# Side-chain swaps in a minibinder for an SCP2 domain-containing protein

The target is an SCP2 domain-containing protein from Chytridiomycetes.

Target sequence: MSVDVAGFQSSAVFSEIKAGIDAADQAKKDAIAKKAKAVFQFDVKNSSGTVQTWTLNLKNDVGVAPAAPASKPDIVISISDKDFVDLAAGKLNGQKAFMGGKLKIKGNMMLATKLDAILKDLKPKSKL

Starting binder sequence: SLMEKFEKKIEKLAKSGKPGSPLVFLIALIAYSIILQNRENGNEEETEKLLEKFIDVLDEWLD

Backbone model:
């Protein structure tokens, strides 16, 4: 299913993430979910003032959806559409966005202790 | 500073074009947001511990 939402440049980033998840081995997805056991919500605001939510589920149904989670998310990140795309392109200093109130985070900050393990599991396998 | 070093690693990640980089970027953005919140809250020791940890992880990814 598409995660593309008209009026949001962030759609491209979430679509690429969904494509990568859909292509990944189920065993790899299961391993990530066992370590994360977390649901991440992203509230993205476009230039018209419309807020769109995407959810990254790394708990029980590994995937991306262009909607709020069915249960309470572990972390909610709020960001403008432009800032998200600029960060994803390496064109924006995130500290500046944070100080301006355009990048906000709420939820279980203790998840930081699990995120490094998740990133290590996402490392491409080296050649044989 | 450690914060500047981490931010440069995120920039490299975002520009890398490596397979799987969009998901890795999203996870790194969550980590970055937590680090920034800890700094805002004055938790300097926790901020530095997280920065060191994630700099090492991103270096492994980018290698």
């Amino acid at each position: 299913m598409s995660v593309d939402v008209a009026g949001f440049q962030s759609s491209a980033v979430f679509s690429e993430i969904k494509a990568g998840i859909d292509a990944a081995d189920q065993a790899k997805k299961d391993a990530i979910a066992k370590k994360a056991k977390a649901v991440f919500q992203f509230d993205v605001k476009n230039s018209s003032g419309t807020v769109q939510t995407w959810t990254l589920n790394l708990k029980n149904d590994v995937g991306v959806a262009p909607a709020a989670p069915a249960s309470k998310p572990d972390i909610v990140i709020s960001i403008s559409d432009k800032d998200f795309v600029d960060l994803a392109a390496g064109k924006l200093n995130g500290q500046k966005a944070f100080m301006g109130g355009k990048l906000k985070i709420k939820g279980n900050m203790m998840l930081a202790t699990k995120l490094d393990a998740i990133l290590k599991d996402l490392k491409p396998k080296s050649k044989l | 500073s450690l914060m500047e070093k981490f931010e440069k690693k995120i920039e490299k990640l975002a520009k890398s074009g490596k397979p799987g980089s969009p998901l890795v970027f999203l996870i790194a953005l969550i980590a970055y947001s937590i680090i920034l919140q800890n700094r805002e809250n004055g938790n300097e020791e926790e901020t530095e511990k997280l920065l060191e940890k994630f700099i090492d992880v991103l270096d492994e990814w980018l290698d």

All structures and binding outcomes here are computed predictions, not measurements.

## Design 1: phenylalanine 25 to tryptophan, serine 33 to leucine, valine 57 to aspartate

With these swaps, predicted binding goes up. On binder helix 2, Trp25 keeps the contacts with target Phe84, Leu87 and Ala88, while Leu33 adds target Leu103 to Ile105. Better nonpolar packing may outweigh placing Asp57, on helix 3, near the target's like-charged Asp116. This design becomes the current lead.

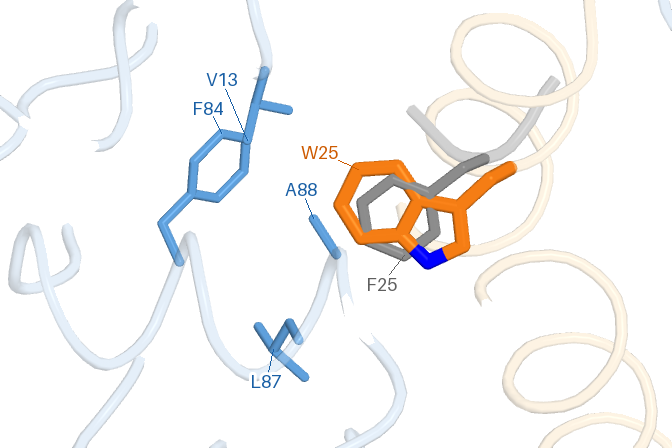
Phenylalanine 25 to tryptophan, with the old side chain gray, the new one orange, and target Val13, Phe84, Leu87 and Ala88 blue. Dashes in these pictures mark polar contacts in a single prediction; the description keeps to bonds found in a majority of the models.

## Design 2: tyrosine 32 to glutamine, aspartate 57 to asparagine, tryptophan 61 to phenylalanine

These swaps have little effect on modelled binding. Asn57 replaces charge repulsion with hydrogen bonds to target Asp116, and Phe61 still meets target Lys123 and Pro124. Gln32, however, draws away from target Gly94 and Gln95. Gains and losses may cancel, and the lead stands.

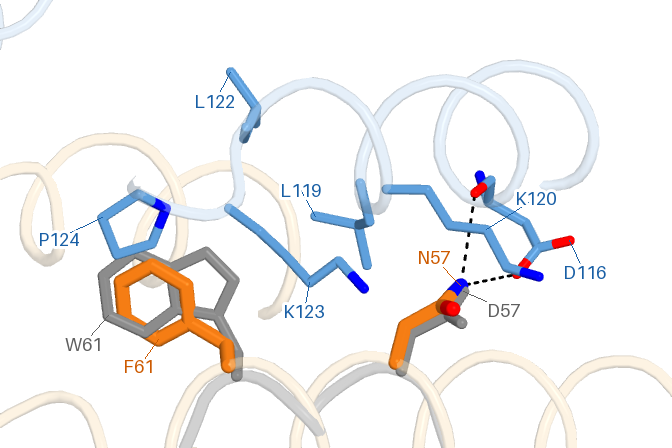
Aspartate 57 to asparagine and tryptophan 61 to phenylalanine, near target Asp116, Lys120, Lys123 and Pro124.

## Design 3: isoleucine 27 to glutamine, leucine 33 to valine, arginine 39 to glutamate

Predicted affinity falls sharply, and the binder cannot be placed reliably on the target. In the lead, Ile27 lies against target Leu115 and Leu119, where a polar amide would probably fit poorly. The shorter Val33 or the charge reversal at 39 could also contribute. The swaps are dropped.

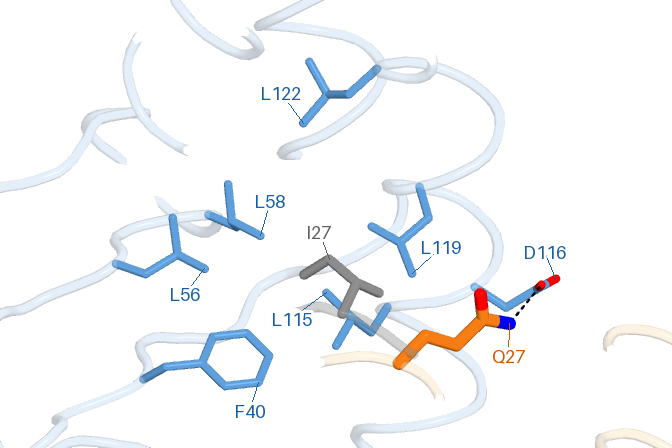
Isoleucine 27 to glutamine, with target Phe40, Leu115 and Leu119.

## Design 4: glutamate 7 to threonine, isoleucine 34 to threonine, phenylalanine 54 to valine

The complex is expected to form less readily. Thr7, on helix 1, loses hydrogen bonds to target Asn93 and Gly94. Thr34 gives up target Ile75, Met109 and Leu111, and Val54, on helix 3, loses target Ala112, Leu115 and Leu119. The smaller side chains probably leave nonpolar surface uncovered, and none is kept.

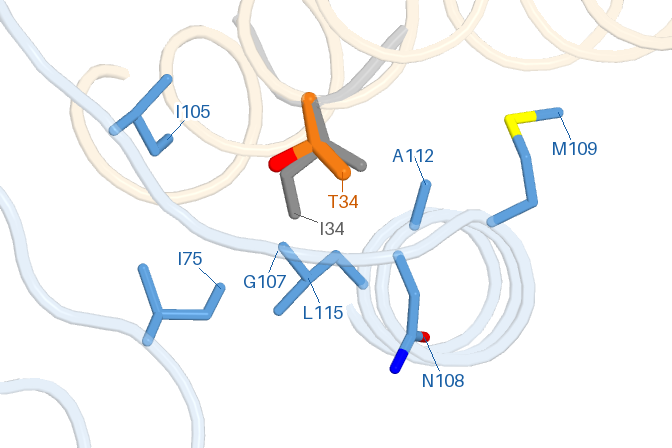
Isoleucine 34 to threonine, among target Ile75, Asn108, Met109 and Ala112.

## Design 5: glutamate 7 to asparagine, leucine 13 to valine, tyrosine 32 to glutamine

Here, computed binding goes up. Asn7 preserves the hydrogen bonds to target Asn93 and the Gly94 backbone, Val13 stays off the interface, and Gln32 retains only target Gly94. Binder Trp25 gains a hydrogen bond to the target's Leu87 backbone, but the contacts do not clearly explain the improvement. This becomes the current lead.

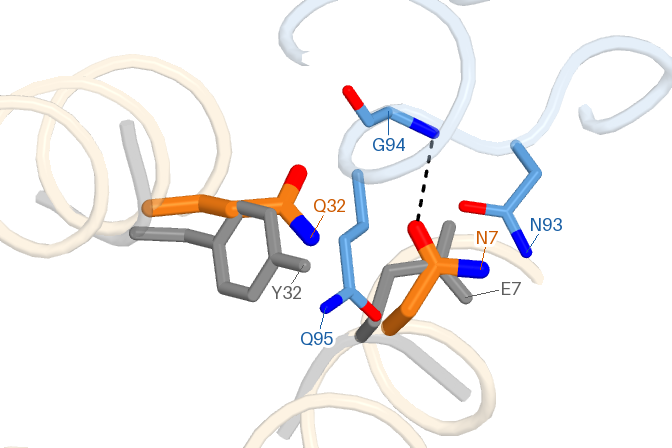
Glutamate 7 to asparagine and tyrosine 32 to glutamine, beside target Asn93, Gly94 and Gln95.

## Design 6: glutamate 11 to lysine, alanine 14 to phenylalanine, leucine 26 to valine

These swaps impair predicted binding. The shorter Val26 no longer reaches target Phe84. On helix 1, Lys11 still meets target Gly90, and Phe14 contacts target Glu16 and Ala88. Binder Asn7 loses its bonds to target Asn93 and Gly94, perhaps because the bulky ring shifts the helix. The lead is unchanged.

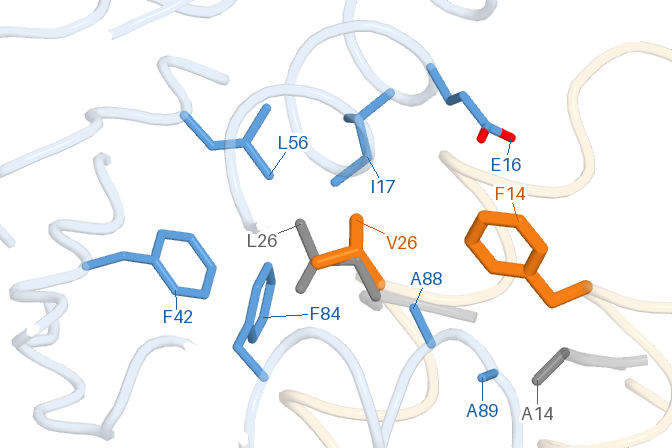
Leucine 26 to valine and alanine 14 to phenylalanine, near target Ile17, Phe42, Phe84 and Ala88.

## Design 7: alanine 14 to leucine, tryptophan 25 to methionine, tryptophan 61 to phenylalanine

Modelled affinity is greatly reduced. Met25 keeps target Ala88 but loses Phe84 and Leu87. Leu14 presses on target Ala88, and binder Asn7 again loses its original bonds. Phe61 keeps only target Pro124, but it was tolerated in design 2, so suspicion falls more on the other swaps. None carries forward.

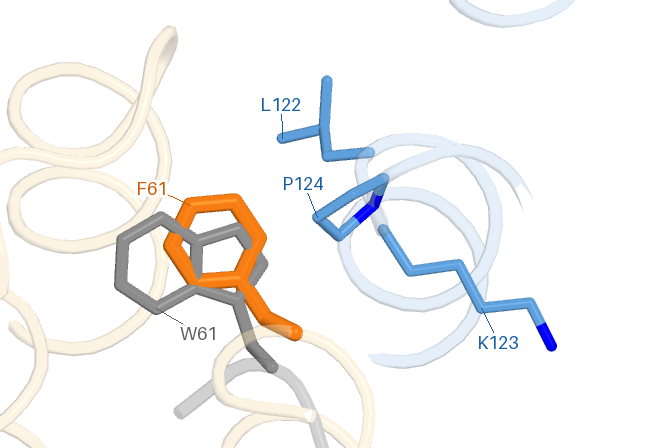
Tryptophan 61 to phenylalanine, beside target Leu122, Lys123 and Pro124.

## Design 8: glutamate 4 to leucine, leucine 33 to alanine, leucine 36 to alanine

The complex is predicted to form far less readily. Ala33 loses target Ile77 and Leu103, while Ala36 loses target Gln95 and only grazes Phe98. Methyl groups seem too small to cover this largely hydrophobic patch. Position 4 remains peripheral, and the lead stays.

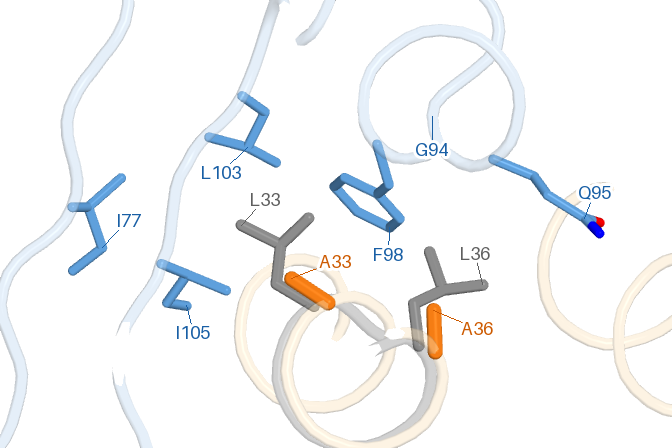
Leucines 33 and 36 to alanine, facing target Ile77, Phe98, Leu103 and Ile105.

## Design 9: alanine 14 to proline, proline 22 to glutamate, leucine 23 to isoleucine

Expected binding drops steeply. Glu22 brings a negative charge close to target Glu16, and Ile23 trades target Leu122 for Ile21. Proline, lacking a backbone hydrogen-bond donor, may distort helix 1, where Asn7 loses its bonds to target Asn93 and Gly94. The design is set aside.

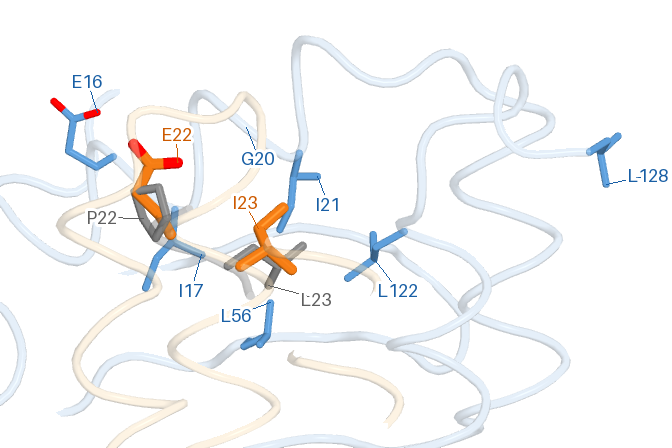
Leucine 23 to isoleucine and proline 22 to glutamate, near target Glu16, Ile21 and Leu122.

## Design 10: methionine 3 to proline, lysine 15 to arginine, proline 22 to lysine

Together, these swaps improve predicted binding. Lys22 lies against target Glu16, a plausible charge match, and hydrogen-bonds to the target's Ala88 backbone. Arg15 adds a bond to the target's Gly90 backbone, while Pro3 retreats from target Gln95. The new polar contacts may explain the gain. This is now the current lead.

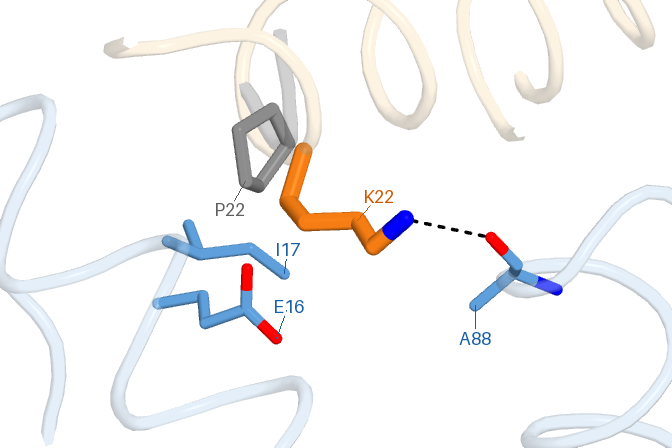
Proline 22 to lysine, with target Glu16, Ile17 and Ala88.

## Design 11: alanine 14 to phenylalanine, leucine 33 to methionine, arginine 39 to alanine

Computed affinity is much lower. Met33 keeps leucine's partners and adds target Gly94, while Ala39 loses target Met99. Phe14 meets target Ala88 and Ala89, and binder Asn7 and Arg15 lose their bonds to target Asn93, Gly94 and Gly90. Crowding at position 14 is again a possible cause. The lead holds.

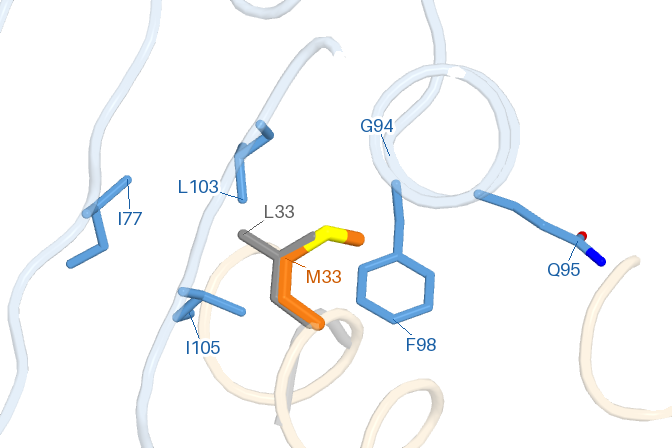
Leucine 33 to methionine, among target Gly94, Phe98, Leu103 and Ile105.

## Design 12: glutamate 4 to asparagine, arginine 15 to lysine, asparagine 38 to tyrosine

The complex is expected to form about as readily. Lys15 gives up the hydrogen bond to target Gly90, Asn4 gains one to target Gln95, and Tyr38 meets target Met109 as asparagine did. The Arg15 bond thus looks replaceable. The swaps are not adopted.

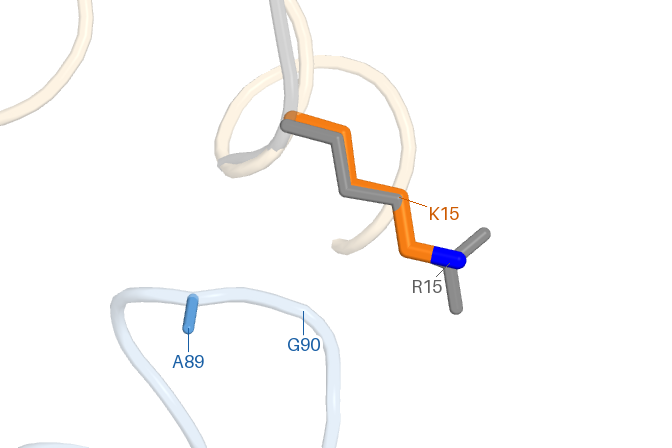
Arginine 15 to lysine, beside target Ala89 and Gly90.

## Design 13: tryptophan 25 to tyrosine, leucine 33 to phenylalanine, aspartate 57 to asparagine

Predicted binding goes down sharply. Tyr25 keeps the bond to target Leu87 but loses Phe84. Phe33 adds target Gly94 and Ala97, though its ring may be too bulky here. Asn57 trades a salt bridge with target Lys123 for a hydrogen bond to Asp116. The lead remains.

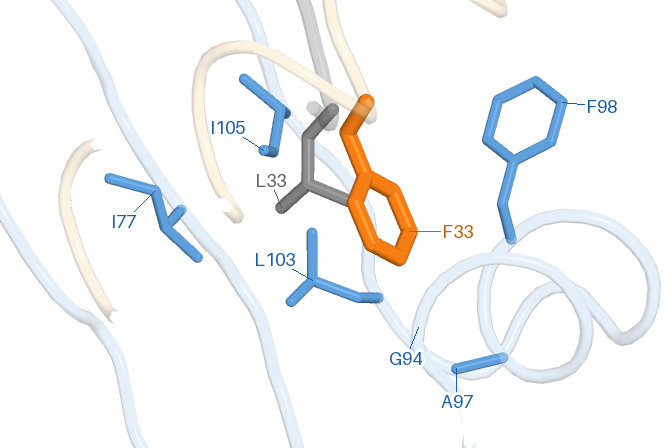
Leucine 33 to phenylalanine, among target Gly94, Ala97, Phe98, Leu103 and Ile105.

## Design 14: glutamate 4 to leucine, lysine 22 to arginine, leucine 36 to phenylalanine

These swaps leave modelled binding about the same. Arg22 forms a salt bridge with target Glu16, Phe36 adds target Met99, and Leu4 sits clear of the target. Binder Asn7, Arg15 and Trp25 each lose a bond to the target backbone, perhaps offsetting those gains. The lead is retained.

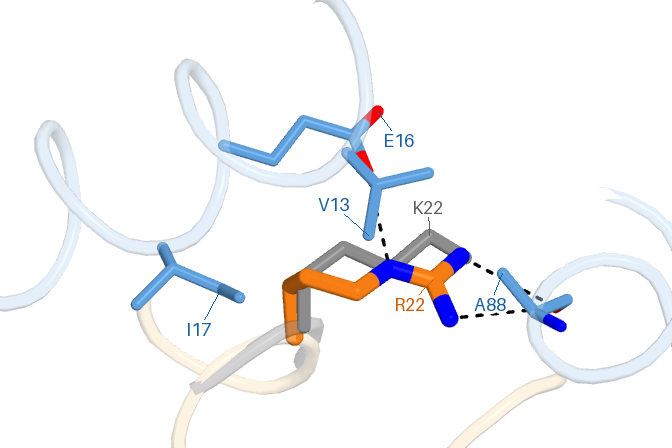
Lysine 22 to arginine, with target Val13, Glu16, Ile17 and Ala88.

## Design 15: glutamate 4 to aspartate, isoleucine 35 to valine, arginine 39 to tyrosine

Predicted affinity is essentially unchanged. Val35 and Tyr39 lose contact with target Met109 and Met99, respectively, and Asp4 only brushes target Gln95. These edge contacts apparently matter little. The lead stays in place.

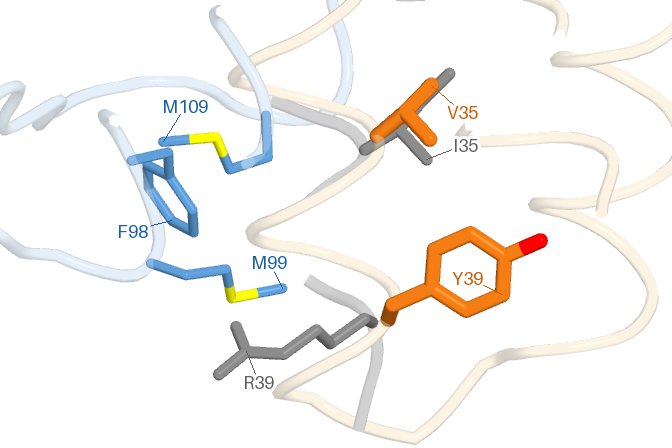
Arginine 39 to tyrosine and isoleucine 35 to valine, near target Phe98, Met99 and Met109.

## Design 16: tryptophan 25 to tyrosine, arginine 39 to phenylalanine, tryptophan 61 to valine

The modelled complex forms much less readily. Tyr25 again loses target Phe84, and Val61 exchanges target Pro124 for Leu119 and Lys123. Phe39 loses target Met99, a loss tolerated in design 15, which points toward positions 25 and 61. These swaps are discarded.

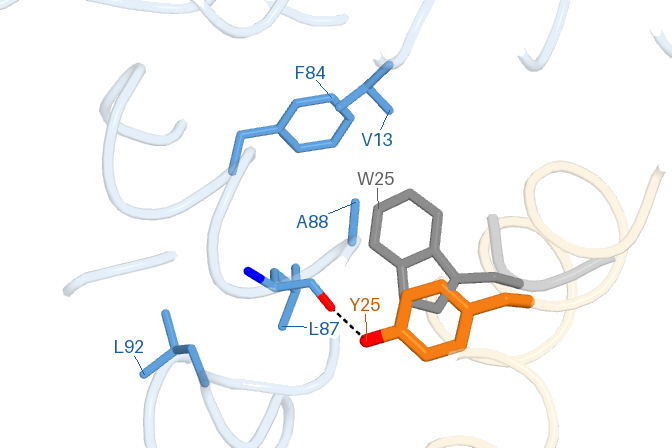
Tryptophan 25 to tyrosine, with target Phe84, Leu87 and Ala88.

## What this target wants from a binder

The best binder is design 10, which includes the swaps from designs 1 and 5. Its modelled interface is confident, and it is predicted to bind far better than the starting sequence.

Final binder sequence: SLPEKFNKKIEKVARSGKPGSKLVWLIALIAQLIILQNRENGNEEETEKLLEKFIDDLDEWLD

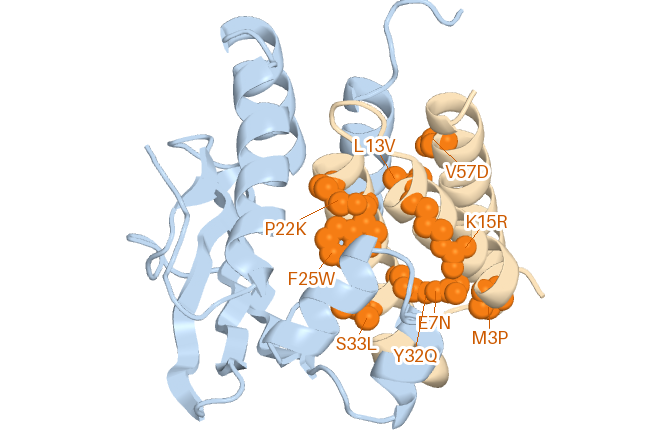
The final complex, with the target pale blue, the binder pale orange, and side chains that differ from the start as orange spheres.

Because swaps came in groups, each preference is an inference. The predictions favor a hydrophobic face on binder helix 2: Trp25 and Leu26 against target Phe84, Ile27 and Ile30 against target Leu115, Leu33 against target Leu103 and Ile105, and Ile34 near target Ile75 and Leu111. They also favor leucine or phenylalanine at 36, over target Phe98, and aromatic rings at 54 and 61 on helix 3.

Around that core, they favor a hydrogen-bonding side chain at binder position 7 that reaches target Asn93, and a positive one at 22 beside target Glu16. Binder positions 4, 35, 38 and 39 appear tolerant.

The predictions disfavor small or polar replacements in the core, an acid at 22, and bulk or proline in place of Ala14. Size alone seems insufficient: every design that replaces Trp25 or Leu33 is predicted to bind much more weakly, even when the new side chain touches more of the target.